Nanobody variants against a gammaproteobacterial glutaredoxin

The target was glutaredoxin from Gammaproteobacteria: MTDSDNNNAPAAGIVMYESNWCGFCRAARRLLQSKGWEYESRMVDGDAALRSEMQERSGRTSVPQIFFGDQHIGGFDDMAALESDGELDDAYASIK

The starting nanobody, numbered sequentially rather than by an antibody scheme, was: QLQLVESGGGLVQAGGSLRLSCTASGSAIAMGWFRQGPGKEREFVAYIIIKKGSTYYADSVKGRFTISRDNAKNTLYLQMNSLKSEDTAVYYCAAFIRRGGPKTVWGKGTRVTVSS

Here is the predicted structure of the unmutated complex.
């Protein structure tokens, strides 16, 4: 069995880089909660290593940044766009 | 460029009601309300995903505030009931778009003051 063959139920593969003082982060959280999807919160406040990690993974400097597995979904507006187009559930189902 | 025009702010007694409006000059993926109290960060209040009609609320306003939209008028509403002093803030309309311009467009804000 290889790591790429994830037939064993992997941990929820959603990561959100966020901050405590972020209204878009709270809006994104409500959308994920409405789906019943758990996620790992990575708080970048006062954490230069995590902020650098976010910037390296996403190519972006702003929060939130949301990942479904290795797929960069983007910020709240990007995730809301996928939901509006009926594509967010498929992105979730594609987590590897 | 999408334009947002807010109205309906004012002074209201605790326990009272107020209705905010926000008229958009174009289409958006989602629209919502954020608020900023003195010395605080802008916080999420409520939003609606336009095509789906699904609505989302901050815990602090759930059950008291209702977000709605008149698609024909391209107007977003926030009905605020059972107002409390902690609801005092500048309320900002926001529209979320995915074009080459800014991904979020903000209104100028409308002030709500809840007096005891």
């Amino acid at each position: 069995m290889t790591d790429s063959d994830n037939n064993n139920a992997p941990a929820a593969g959603i990561v959100m880089y966020e901050s405590n003082w972020c209204g878009f982060c709270r809006a994104a959280r409500r959308l994920l909660q409405s789906k019943g999807w758990e996620y790992e919160s990575r708080m970048v406040d006062g954490d230069a290593a995590l902020r650098s990690e976010m910037q390296e993974r996403s190519g972006r400097t702003s929060v939130p940044q949301i990942f479904f597995g290795d797929q960069h979904i983007g910020g709240f507006d990007d995730m809301a766009a996928l939901e509006s187009d009926g594509e967010l559930d498929d992105a979730y189902a594609s987590i590897k | 460029q999408l334009q947002l025009v807010e109205s309906g702010g004012g002074l209201v007694q605790a326990g009272g009601s107020l209705r905010l409006s926000c008229t958009a000059s174009g289409s958006a993926i989602a629209m919502g309300w954020f608020r900023q109290g003195p010395g605080k960060e802008r916080e999420f209040v409520a939003y609606i995903i336009i095509k789906k009609g699904s609505t989302y609320y901050a815990d602090s306003v759930k059950g008291r505030f209702t977000i709605s939209r008149d698609n024909a008028k391209n107007t977003l509403y926030l009905q605020m009931n059972s107002l409390k002093s902690e609801d005092t803030a500048v309320y900002y309309c926001a529209a979320f778009i995915r074009r080459g311009g800014p991904k979020t467009v903000w209104g100028k804000g409308t002030r709500v003051t809840v007096s005891s």

All structures and outcomes here were computed predictions, and none was checked by experiment.

1. The Ile29Glu mutant was predicted to be about as good a binder as the starting design, which remained the template. Like the isoleucine, the glutamate lay against target Ala81, and it added contact and a backbone hydrogen bond with Ser84. Binder Lys51 also reached Ser84, and binder Arg98 formed a salt bridge with target Glu87. However, the new carboxylate sat near target Asp85, and repulsion there may have cancelled these gains.

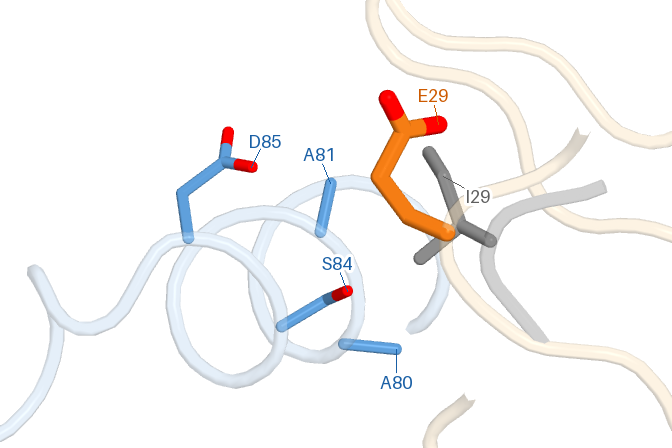
Ile29Glu, with the old side chain in gray, the new one in orange and target Ala80, Ala81, Ser84 and Asp85 in blue. The close-ups each come from a single predicted structure, whose polar contacts are dashed; the text counts only contacts that most of the models share.

2. Thr104Ile had no appreciable effect on predicted binding and was not kept. Both side chains rested against target Phe24, suggesting that either branched residue could cover this part of the ring.

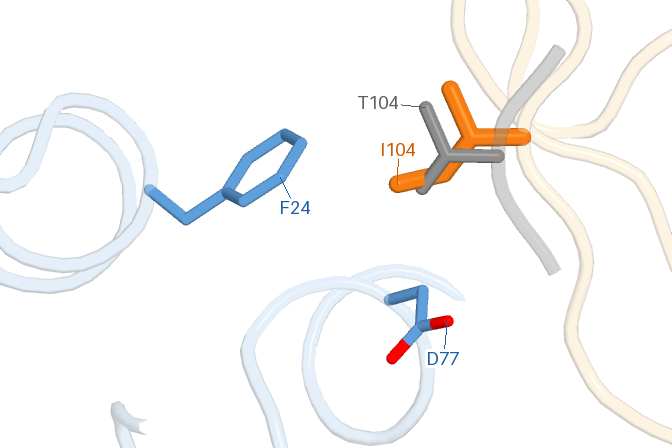
Thr104Ile beside target Phe24 and Asp77.

3. The Ile49Asp mutant's modelled binding fell far short of the template's. The isoleucine had leaned on target Glu83 and Ser84, whereas the mutant could not be placed reliably on the target. Losing a hydrophobic contact while bringing a negative charge up to Glu83 was a likely cause.

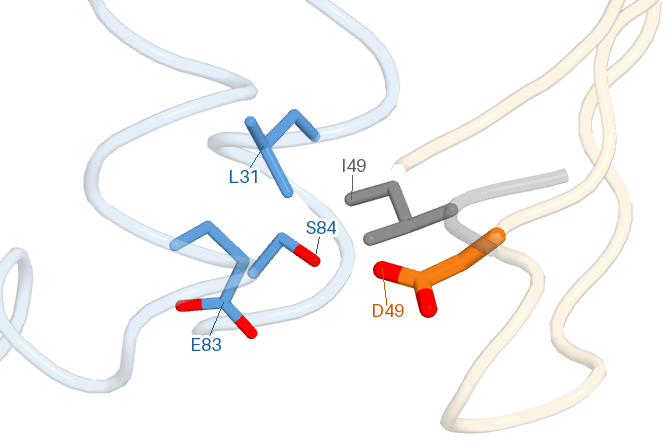
Ile49Asp with target Leu31, Glu83 and Ser84.

4. With Phe96Lys, the nanobody was expected to grip the target far less well. The phenylalanine had sat against two target rings, Phe24 and Phe76, and without it no dependable binding arrangement emerged. A charged amine was presumably costly to bury in this aromatic cluster.

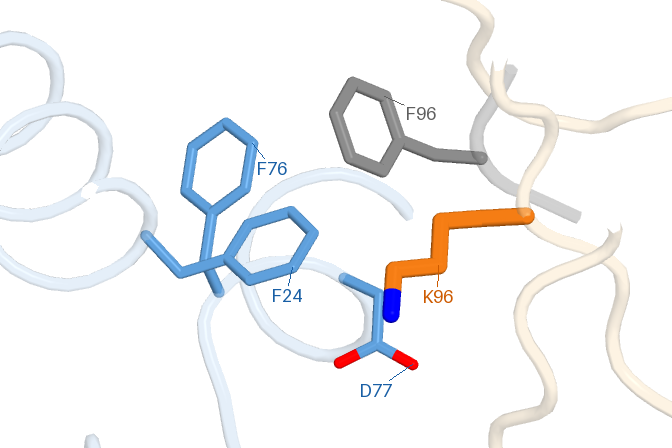
Phe96Lys with target Phe24, Phe76 and Asp77.

5. The Ala28Thr mutant was computed to be a better binder and became the new template. Neither alanine nor threonine touched the target consistently, so the contacts did not explain the gain.

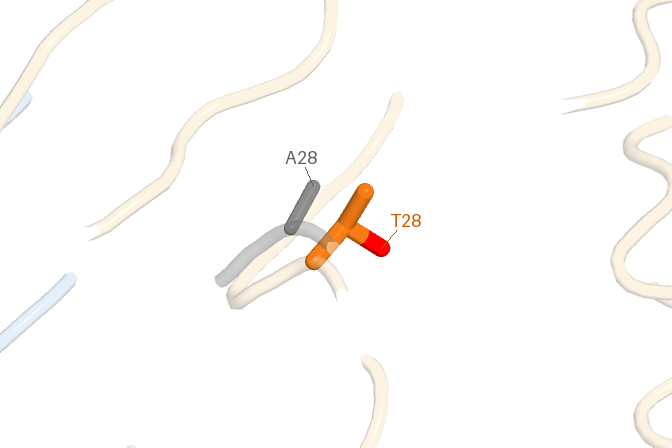
Ala28Thr, with no target residue near enough to draw.

6. Tyr56Met greatly weakened predicted binding. Methionine met the same target residues as tyrosine had, Arg30, Leu31 and Ser34, so no lost partner accounted for the drop. Perhaps a flexible chain covered this stretch of helix less effectively than a flat, rigid ring.

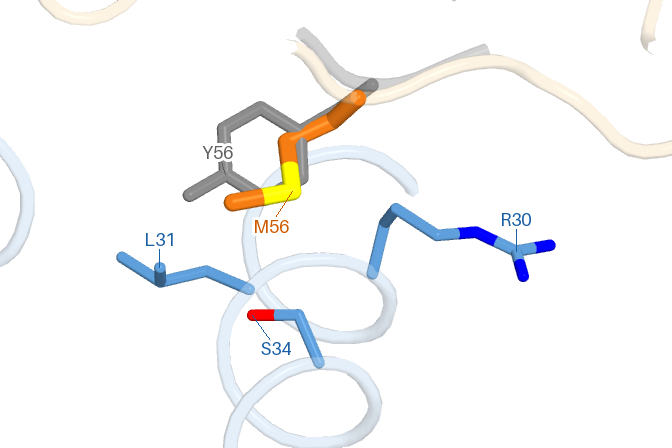
Tyr56Met alongside target Arg30, Leu31 and Ser34.

7. The Lys52Tyr mutant underperformed the template in modelled binding. Although the lysine had been close to the like charge of target Lys35, it had lain along Glu83 and formed a salt bridge with it. Tyrosine touched Ser84 instead, and binder Ile49 also lost contact with Glu83. Letting go of that glutamate probably outweighed any relief from repulsion.

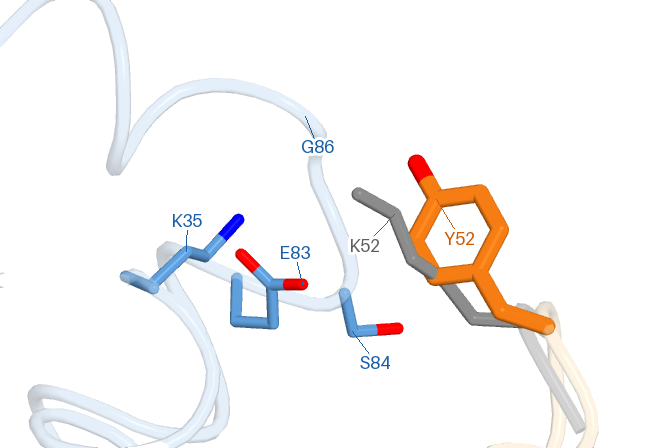
Lys52Tyr among target Lys35, Glu83, Ser84 and Gly86.

8. With Tyr56Phe, the predicted grip was about the same, and the template kept its tyrosine. Phenylalanine preserved the contacts with target Arg30, Leu31 and Ser34. Set beside the methionine result, this suggested that the ring mattered and the hydroxyl was dispensable.

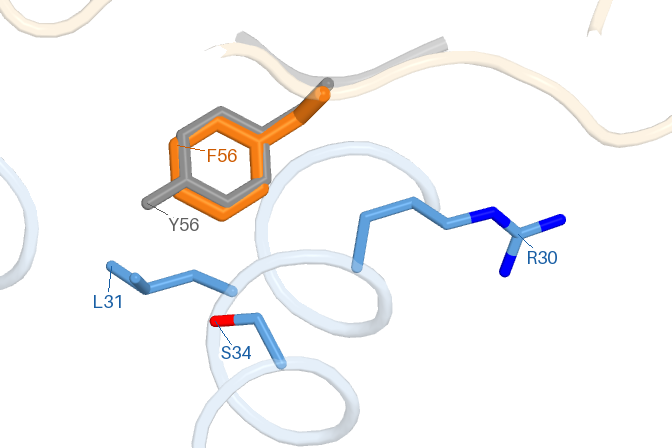
Tyr56Phe beside target Arg30, Leu31 and Ser34.

9. The Tyr56Val mutant was predicted to be a far worse binder than the template. Its position on the target was too uncertain for contacts to be assigned. Valine, though hydrophobic, was probably too short to span target Arg30, Leu31 and Ser34 as the ring had.

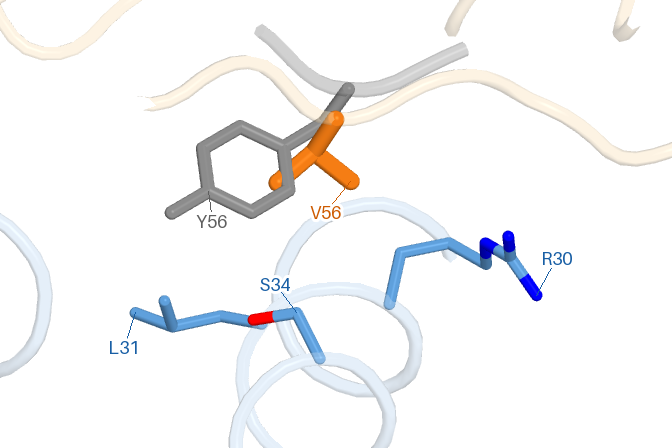
Tyr56Val with target Arg30, Leu31 and Ser34.

10. Tyr56Asn weakened computed binding, though less severely than methionine or valine. Asparagine stayed against target Arg30 but gave up Leu31 and Ser34. Meanwhile, binder Tyr47 moved its hydrogen bond from the backbone of target Ala27 to that of Leu31, and binder Ile49 reached target Ala80. These adjustments may have softened the loss of the ring.

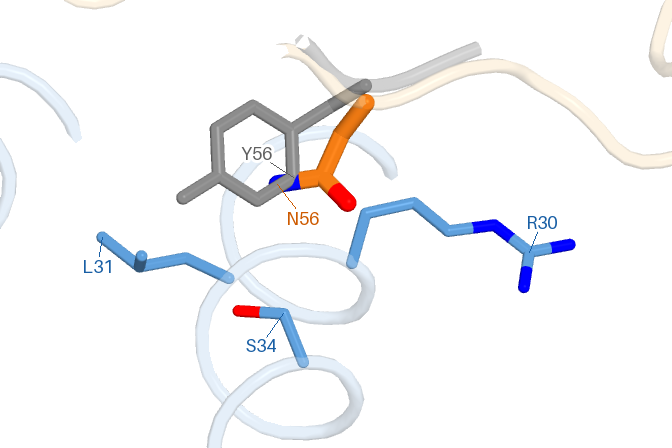
Tyr56Asn near target Arg30, Leu31 and Ser34.

11. The Tyr47Phe mutant's predicted binding paralleled the template's, and the swap was not adopted. The ring still met target Ala27 and Phe76, but the hydrogen bond to the Ala27 backbone went with the hydroxyl. That bond apparently contributed little overall, as can happen when an interface bond merely replaces one to water.

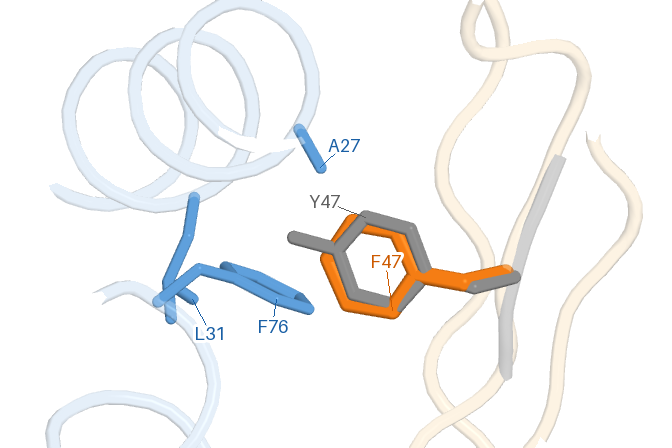
Tyr47Phe with target Ala27, Leu31 and Phe76.

12. With Tyr47Trp, the nanobody was expected to hold the target about equally well, so the template was unchanged. Tryptophan kept the hydrogen bond to the target's Ala27 backbone and the contacts with Ala27 and Phe76, while extending to Leu31 and Ala80. The site seemed to accept aromatic rings of different sizes without rewarding the extra contact.

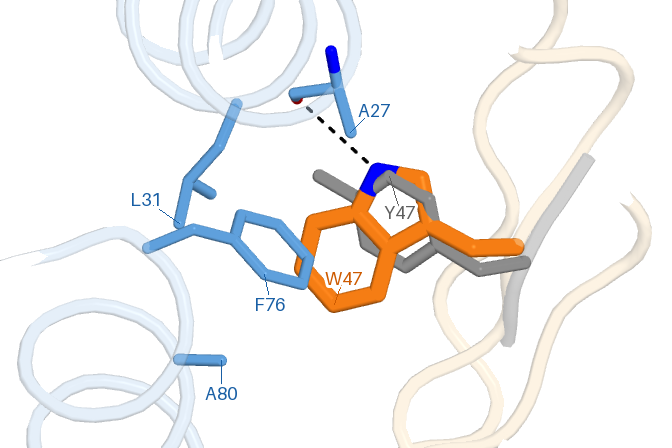
Tyr47Trp among target Ala27, Leu31, Phe76 and Ala80.

13. The Ala30Leu mutant was a better binder in the prediction, and the swap joined Ala28Thr in the template. Alanine had made no lasting contact, whereas leucine reached target Phe76. Binder Phe96 also gained contacts with target Asp77 and Ala80. The longer side chain plausibly filled space at the edge of the aromatic cluster.

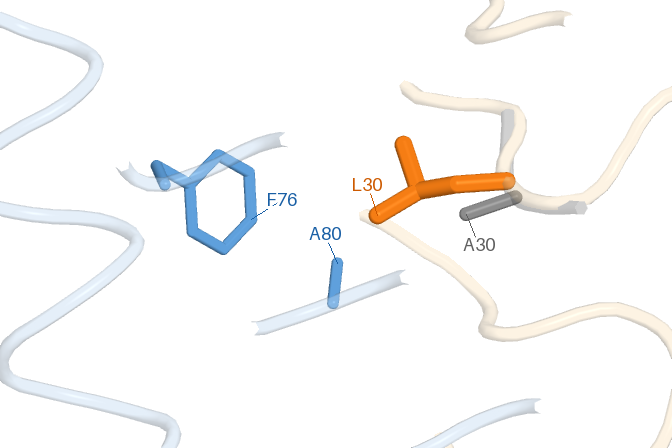
Ala30Leu beside target Phe76 and Ala80.

14. Lys52Arg improved modelled binding and was carried into the template. The lysine's salt bridge with target Glu83 gave way to a hydrogen bond from arginine to that residue's backbone, and binder Ile49 picked up target Leu31. Together with the tyrosine result, this suggested that the site suited a long, positive side chain engaging Glu83, though not necessarily through a salt bridge.

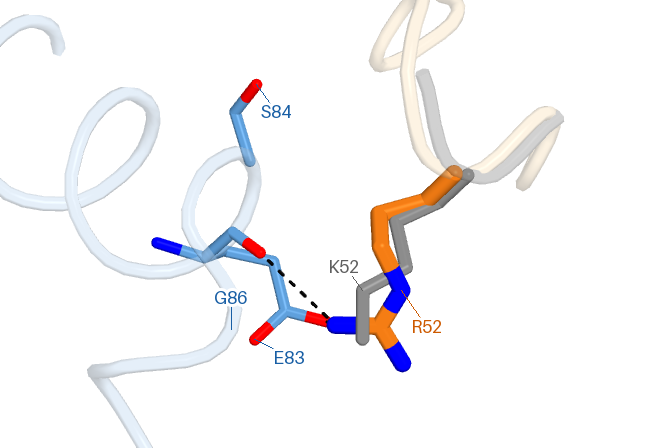
Lys52Arg with target Glu83, Ser84 and Gly86.

15. The Lys103Ser mutant's computed binding roughly matched the template's, and the lysine stayed. Neither residue made persistent contact with the target, consistent with a position where length and charge mattered little.

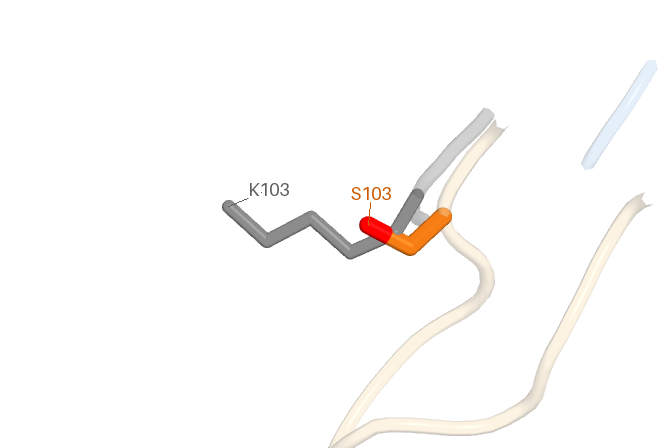
Lys103Ser, with no target residue within drawing distance.

16. With Pro102Ala, the predicted grip was worse, so the proline was retained. It had rested against target Asp77, whereas alanine found no regular partner, and binder Ile49 lost its contact with target Leu31. Besides touching the target, the rigid proline may have held its loop in a useful shape.

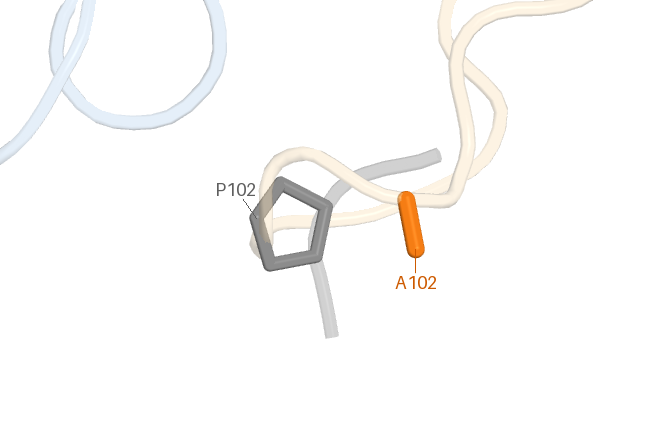
Pro102Ala, with the old binder superimposed on the new pose and no target residue close enough to draw.

The best design overall was Ala28Thr + Ala30Leu + Lys52Arg, which had a confidently modelled interface and was predicted to bind far better than the start: QLQLVESGGGLVQAGGSLRLSCTASGSTILMGWFRQGPGKEREFVAYIIIKRGSTYYADSVKGRFTISRDNAKNTLYLQMNSLKSEDTAVYYCAAFIRRGGPKTVWGKGTRVTVSS

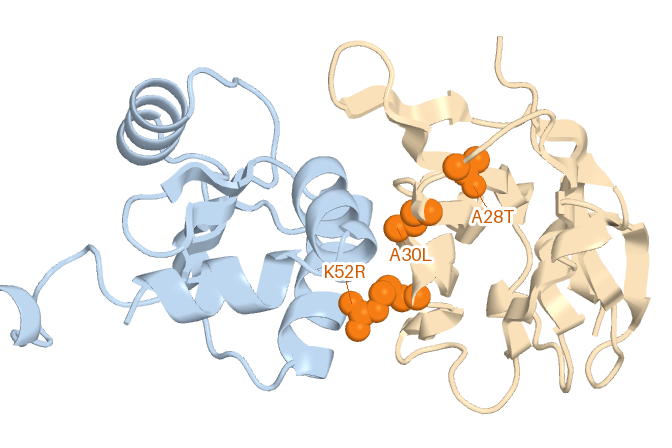
The whole final complex, with the target in pale blue, the binder in pale orange and the side chains that differ from the start as orange spheres.

The predictions favored a binder that covered the target's helices with aromatic and aliphatic side chains. Around target Phe24 and Phe76, that meant phenylalanine at binder position 96, leucine rather than alanine at 30, and a ring at 47, where tyrosine, phenylalanine and tryptophan served about equally. Against target Arg30, Leu31 and Ser34, binder position 56 did best with tyrosine or phenylalanine. Near target Glu83, the preference was for hydrophobic isoleucine at binder position 49 and a positive residue at 52, with arginine ahead of lysine. Binder Pro102 and Thr28 were each preferred to alanine, the latter for no reason visible in the contacts.

Other parts of the final interface were never varied, so their importance remained untested. Binder Phe34, Glu41, Phe44 and Trp106 lined the target segment from Trp21 to Arg30. Target Arg30 also made a backbone hydrogen bond with binder Tyr57 and a salt bridge with binder Asp59, while binder Arg98 paired with target Asp85.

The swaps tried at binder positions 29, 103 and 104 made little predicted difference. The changes the predictions argued against were aspartate at 49, lysine at 96, loss of the ring at 56, tyrosine at 52 and alanine in place of Pro102.